# Side-chain swaps in a minibinder against an ESAT-6-like protein

The target is an ESAT-6-like protein from Bacillus sp. B1-b2.

Target sequence: MDSSRVRDLANEFSRAADSVKESETKLKSMINSTGDSWTGKSRQSFDEEMDEAFSLFHRHADNLYKISDELKSAAEKVDRVREEIERQKELERLALIQQRNNLI

Starting binder sequence: SEEAREFAETVRDLKVQKPINRAIAHELYDVLDPLIESDELDPDDAKRIISRTEDAFEDVRELYRIAKKRLRKYQRYLDPPDDDDDDDS

Folding the sequences together gives this model.
């Protein structure tokens, strides 16, 4: 298994974060479109409650972006470790070739 | 009304995202475990990522609960209950 699947997962989390932000934007737009026809204490209470929900939208999207960034960082670390493993295997292969050539 | 339906669809998108987040978390275990076993990934990095994913899962659950509650107020304003409430009685 290589780091490409890790990067694919990172992109899935980033897309999920984008979707959360898109949902927030849609809800804000729909609420704003009712502004003239719905007013008063019930609208003010609704607006205050939705502002609290929007704070949670922001926090959730930020957490999803953070997971995506950590997965990308993990993928880079996996690539570096894998490259070192392959370099060591190549050095061992070359050493065996030299040993074989010396026997004959 | 059209606005109430669009609002409800947006809230439902959060509910659909909740199952997607669970599916992503399961795939995350399947992807990360072999990399830990092969020493290509630090187990502490994997644990941190998994823990954040589980926390985000709880955040989505809470966010959906709050959004659903607000949806009911919005629907009552734009599409006051008449026939829908009466269907149960």

All structures and binding changes here are predictions from a computational model, not measurements.

## E27->W/T53->H/I66->W

The starting binder is the first reference, the best design so far against which a variant is judged. Its E27, in helix 2, forms a salt bridge with target R5 and lies near L9 and E12. In helix 3, T53 touches target F13, while I66 grazes A53 and L56.

The result is a large predicted loss, with no reliable placement of the binder. Three bulky rings may be more than these sites can hold.

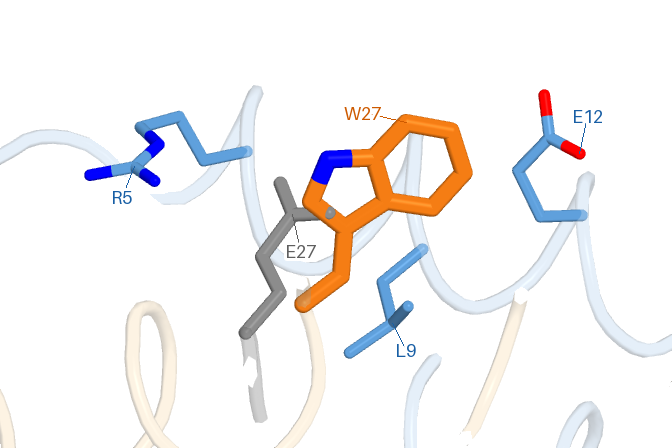
E27->W beside target R5, L9 and E12, with the old side chain gray, the new one orange and target residues blue. Dashes in these pictures mark polar contacts in a single prediction; the text goes by what most predictions agree on, which may be fewer bonds.

## F7->W/L28->I/L41->Y

Binder F7, in helix 1, rests against target L27, M30 and I31. L28, in helix 2, meets target L9 and L71, and the loop residue L41 touches A74.

A large predicted loss follows. W7 additionally reaches target F46 and M50, and Y41 reaches K77, but I28 trades L71 for F13 and binder T10 leaves S23. The larger rings may come at the expense of fit nearby.

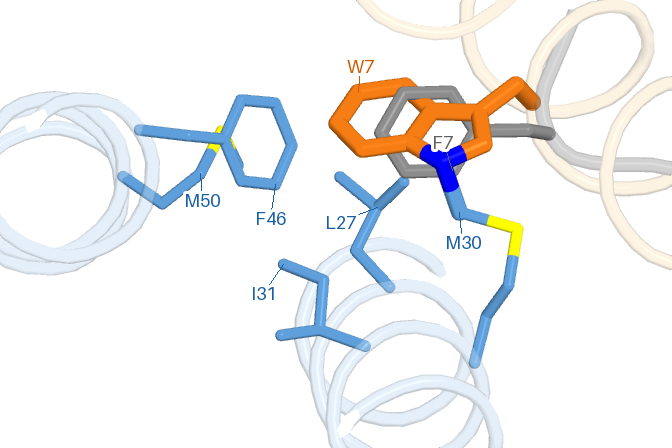
F7->W among target L27, M30, I31, F46 and M50.

## E40->Q/R52->H

Binder E40, in a loop, touches target V81 and pairs with R82. R52, in helix 3, lies against target I67 and pairs with E70, close to the like-charged K66.

This variant gives a predicted loss. Q40 keeps V81, and H52 keeps I67 and hydrogen-bonds to E70, but both salt bridges disappear. Neutral polar groups seem to be incomplete substitutes.

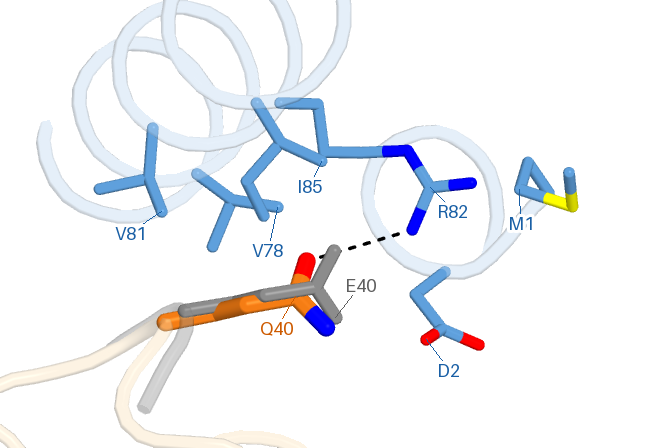
E40->Q near target V78, V81 and R82.

## R52->A/Y77->F

Alanine removes most of binder R52, the partner of target E70. Phenylalanine removes the hydroxyl from Y77, which meets target W38 from helix 3.

The outcome is a predicted loss. F77 adds target T34 and S37, while A52 retains only I67. The missing charge pair is again a plausible cause.

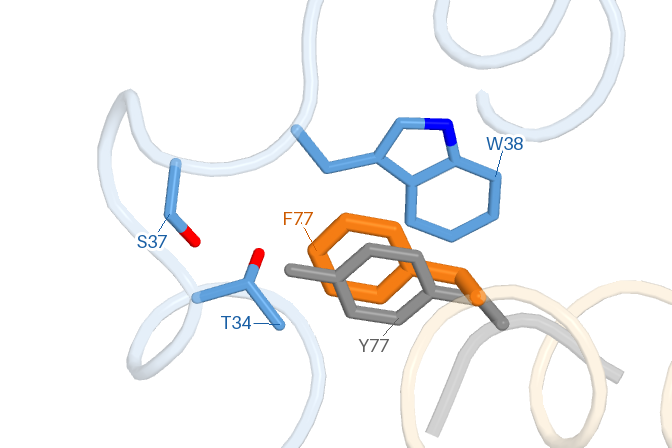
Y77->F beside target T34, S37 and W38.

## L28->Y/I49->N

Binder L28 and I49, from helices 2 and 3, both touch target L71. L28 also meets L9, and I49 meets E70.

The predicted loss is large, and the model finds no dependable binding arrangement. A bulky ring and a polar amide probably disturb this shared hydrophobic patch.

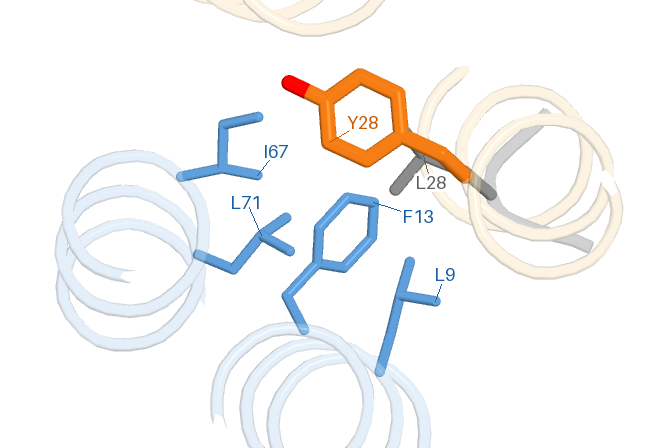
L28->Y with target L9, F13, I67 and L71.

## I24->K/V31->Y

In binder helix 2, I24 contacts target F13, and V31 nestles among R5, V6 and L9.

Together the swaps bring a large predicted loss. K24 gains a salt bridge with target E12, but Y31 exchanges V6 for M1, and binder T53 loses F13. The new charge pair apparently cannot make up for altered nonpolar packing.

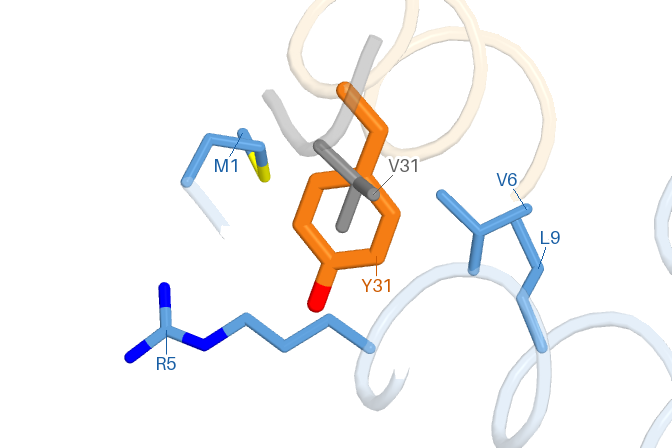
V31->Y near target M1, R5, V6 and L9.

## F7->W/Y77->L

Binder F7 sits against target L27, M30 and I31, and Y77 against W38.

The variant shows a predicted loss. W7 again extends to target F46 and M50, and L77 adds T34 while keeping W38, so the contacts offer no clear explanation. Tryptophan at position 7 has now accompanied two losses, always with other swaps.

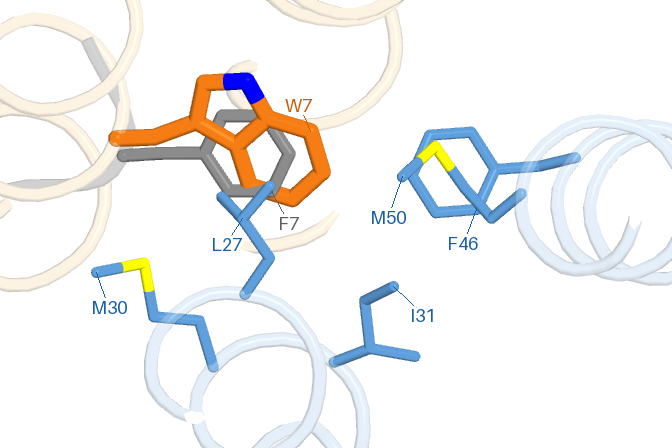
F7->W with target L27, M30, I31, F46 and M50.

## L14->Q/I49->T

Binder L14, in helix 1, touches target F57, while I49 lies against E70 and L71.

A large predicted loss results, with no trustworthy model of the complex. Both swaps bring polar groups to hydrophobic contacts, where shedding water is likely to be costly.

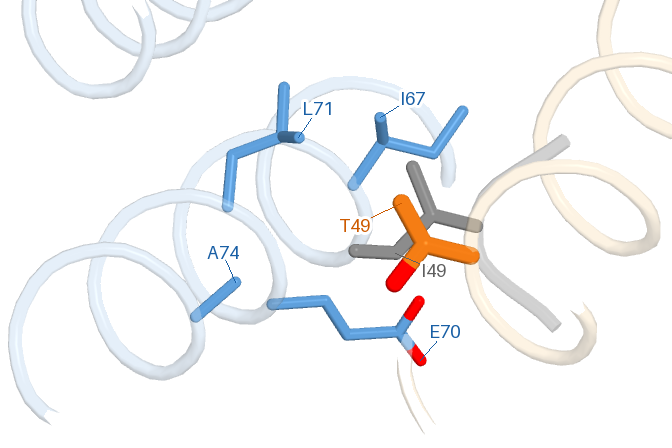
I49->T near target I67, E70, L71 and A74.

## L14->S/R52->W/D59->H

Binder L14 contacts target F57, R52 pairs with E70, and D59, in helix 3, rests against H60.

This is another large predicted loss, and the binder's position becomes uncertain. Removing a hydrophobic contact and a salt bridge together could account for it, though the swaps cannot be separated.

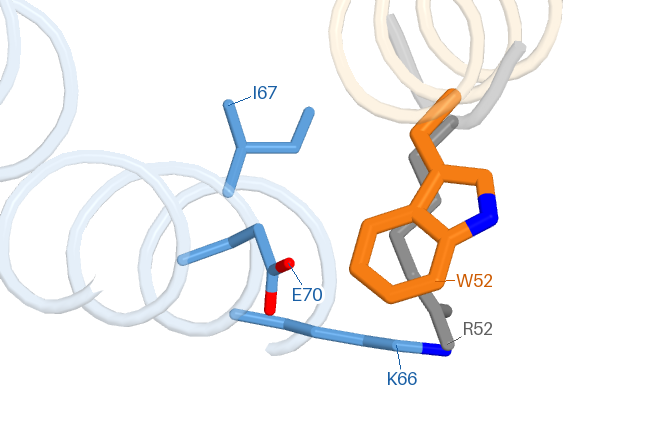
R52->W beside target K66, I67 and E70.

## L14->F/E27->L/Y74->S

Binder L14 touches target F57, and E27 pairs with R5. Y74, in helix 3, lies against target T34, W38 and F46 and hydrogen-bonds to the backbone of M30.

The combination produces a large predicted loss. F14 keeps F57, L27 retains only L9, and S74 makes no lasting contact. Losing the tyrosine's broad aromatic surface is a likely contributor.

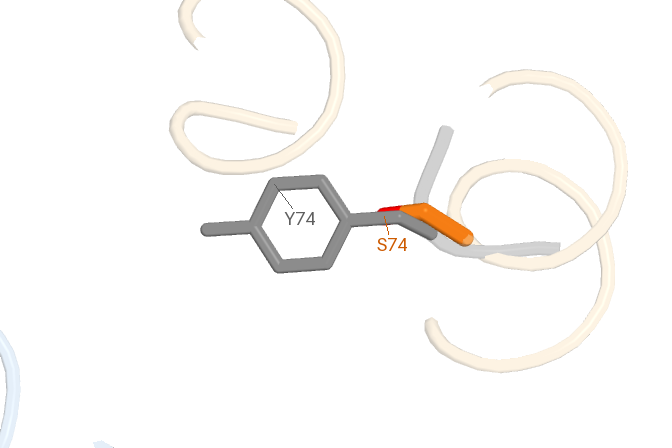
Y74->S, with the old binder laid onto the new pose and no target residue near enough to draw.

## R52->L/L63->W

Binder R52 pairs with target E70, and L63, in helix 3, meets L56, F57 and H60.

A predicted loss follows. L52 touches target K66 and I67 but not E70, while W63 trades H60 for A53. Every replacement of R52 has given up its positive charge and accompanied a loss, suggesting that the salt bridge matters.

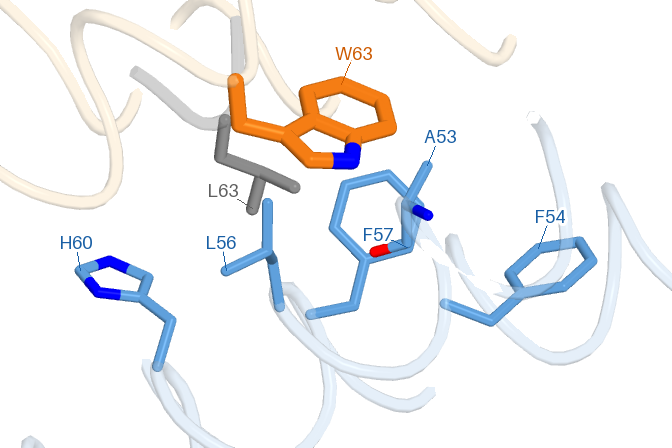
L63->W among target A53, F54, L56, F57 and H60.

## E27->Y/L28->V/D59->N

Binder E27 pairs with target R5, its neighbor L28 touches L9 and L71, and D59 contacts H60.

The model returns a predicted loss. Y27 keeps L9 without the salt bridge, V28 shifts from L71 to F13, and N59 only brushes H60. Like isoleucine, valine branches near the backbone and may be poorly shaped to reach target L71.

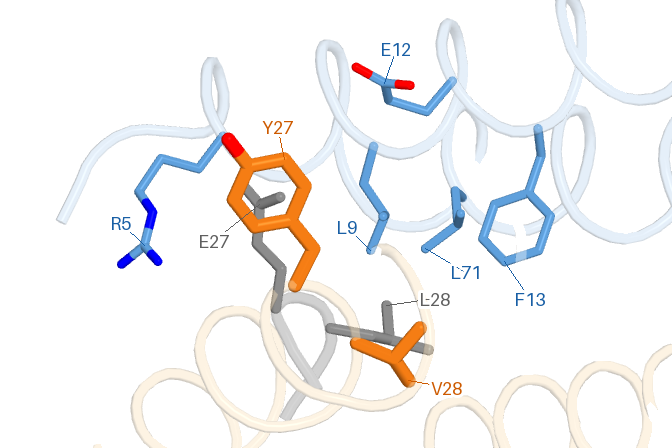
E27->Y and L28->V near target R5, L9, E12, F13 and L71.

## D59->E/S89->D

Binder D59 lies against target H60. S89, at the end of the binder's tail, has no stable target contact.

This variant earns a predicted gain and becomes the reference, with both swaps carried forward. E59 forms a salt bridge with target R59 and hydrogen bonds with H60 and N63, while D89 stays unengaged. Glutamate's extra methylene probably brings the acid within better reach of this polar cluster, although the tail's charge could also contribute.

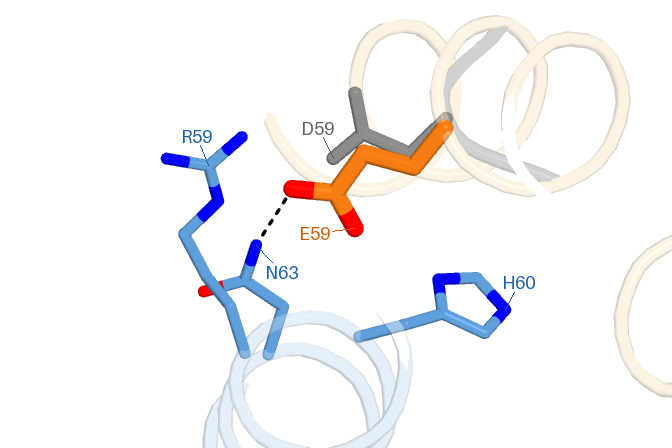
D59->E beside target R59, H60 and N63.

## V31->I/L63->I

Binder V31 sits among target R5, V6 and L9. In the new reference, L63 touches target L56 and F57.

The pair gives a predicted loss. I31 keeps the same neighbors and I63 adds target H60, so the contacts do not reveal why.

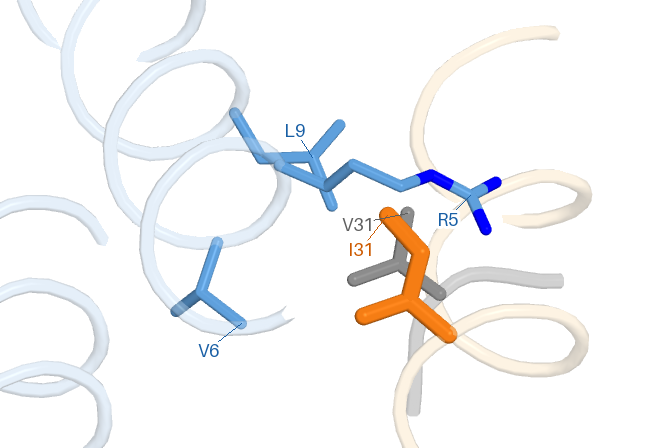
V31->I against target R5, V6 and L9.

## E3->N/T10->I/L63->I

In binder helix 1, E3 skims target M30, S33 and T34, and T10 touches K26 and L27. L63 meets target L56 and F57.

The outcome is a predicted gain, and all three swaps enter the reference. N3 settles against target M30, I10 adds S23, and I63 adds H60. Isoleucine keeps threonine's branching with more nonpolar surface, which plausibly suits target L27, but no swap is tested alone. The presence of I63 here casts suspicion on I31 in the previous variant.

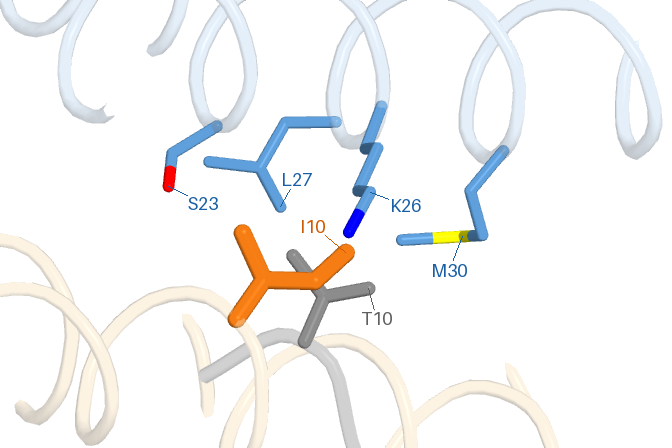
T10->I near target S23, K26, L27 and M30.

## D13->E/V31->I/L35->V

Binder D13, in helix 1, has no persistent target partner. In helix 2, V31 meets target R5, V6 and L9, and L35 touches M1 and V78.

A predicted loss results. E13 gains a salt bridge with target K26, and I31 picks up M1 as V35 lets it go. This second loss involving I31 hints that the site has little room beyond valine, though shortening L35 may also hurt.

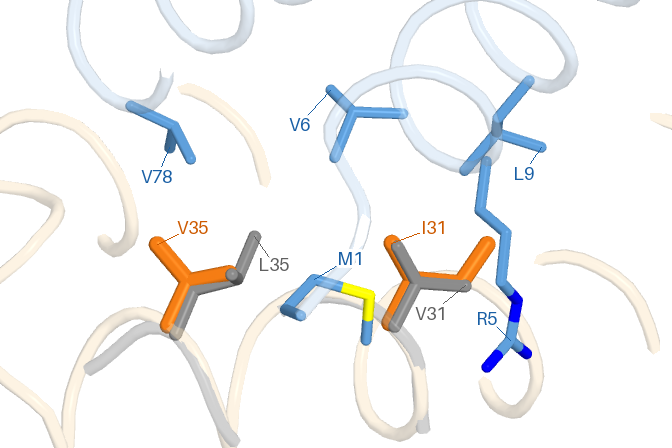
V31->I and L35->V with target M1, R5, V6, L9 and V78.

## L28->Y/E40->Y/Y74->L

In this reference, binder L28 contacts target L71, and E40 touches V78 and V81. Y74 meets target W38 and F46 and hydrogen-bonds to E49.

The predicted loss is large. Y40 spreads onto target M1, R82 and I85, but Y28 leaves L71 for L9 and F13, and L74 retains only W38. Added surface at the edge seems a poor exchange for these established contacts.

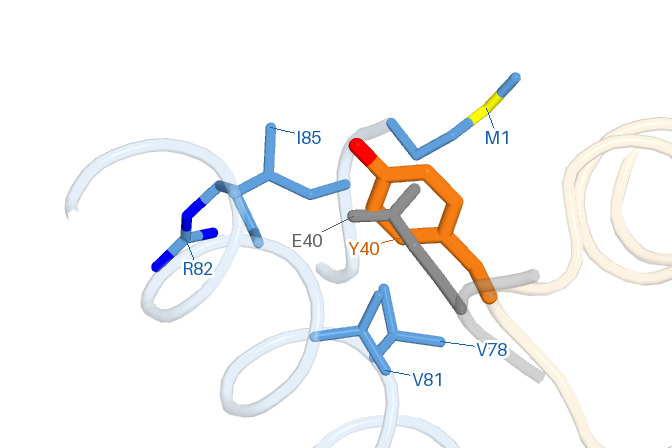
E40->Y among target M1, V78, V81, R82 and I85.

## K18->R/E40->I/I49->Y

Binder K18, in a loop, makes no consistent target contact. E40 touches target V78 and V81, and I49 meets E70 and L71.

The swaps yield a predicted loss. R18 remains free and I40 adds target M1 and K77, but Y49 loses L71 and binder L41 loses A74. As with asparagine and threonine, tyrosine at position 49 probably fails to reproduce isoleucine's compact nonpolar fit.

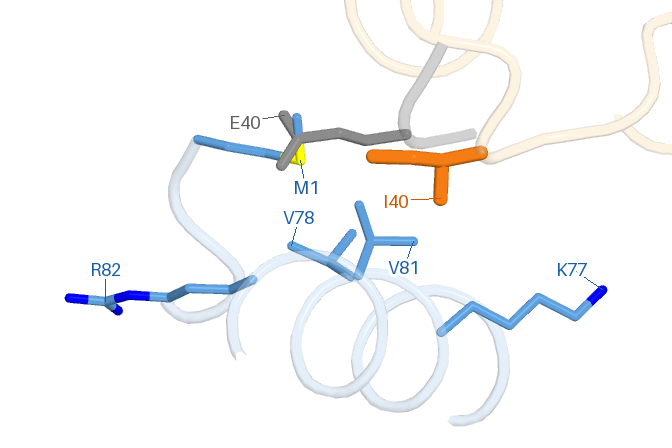
E40->I near target M1, K77, V78, V81 and R82.

## The best design and what the target favors

The best design carries E3->N/T10->I/D59->E/L63->I/S89->D, a predicted gain over the start, with a confidently modelled interface.

Final binder sequence: SENAREFAEIVRDLKVQKPINRAIAHELYDVLDPLIESDELDPDDAKRIISRTEDAFEEVREIYRIAKKRLRKYQRYLDPPDDDDDDDD

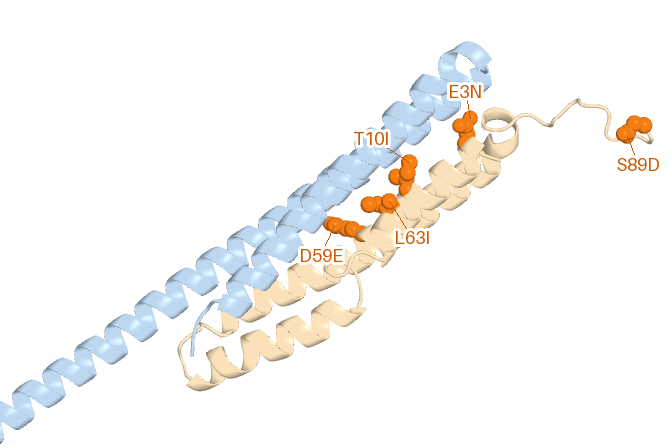
The final complex, with the target pale blue, the binder pale orange and side chains that differ from the start as orange spheres.

Because every variant combines swaps, preferences at single positions remain inferences. The predictions favor a closely fitted hydrophobic surface: binder F7 and I10 against target L27, L14 and I63 against F57, I24 against F13, V31 against V6 and L9, and L28 and I49 against L71. They also favor the aromatic Y74 and Y77 beside target W38, with Y74 offering a hydrogen bond to E49.

Around this surface, they favor long charged side chains, notably binder R52 opposite target E70 and E59 beside target R59, H60 and N63. The acids at binder positions 27 and 40 also appear worth keeping, although their starting salt bridges are absent from the final model.

The predictions argue against polar groups at binder positions 14, 24 and 49, extra bulk at 7 and 31, reshaping L28, and removing the ring of Y74 or the charge of R52. Reaching more target residues is not enough in these models, especially when a swap gives up a well-fitted contact.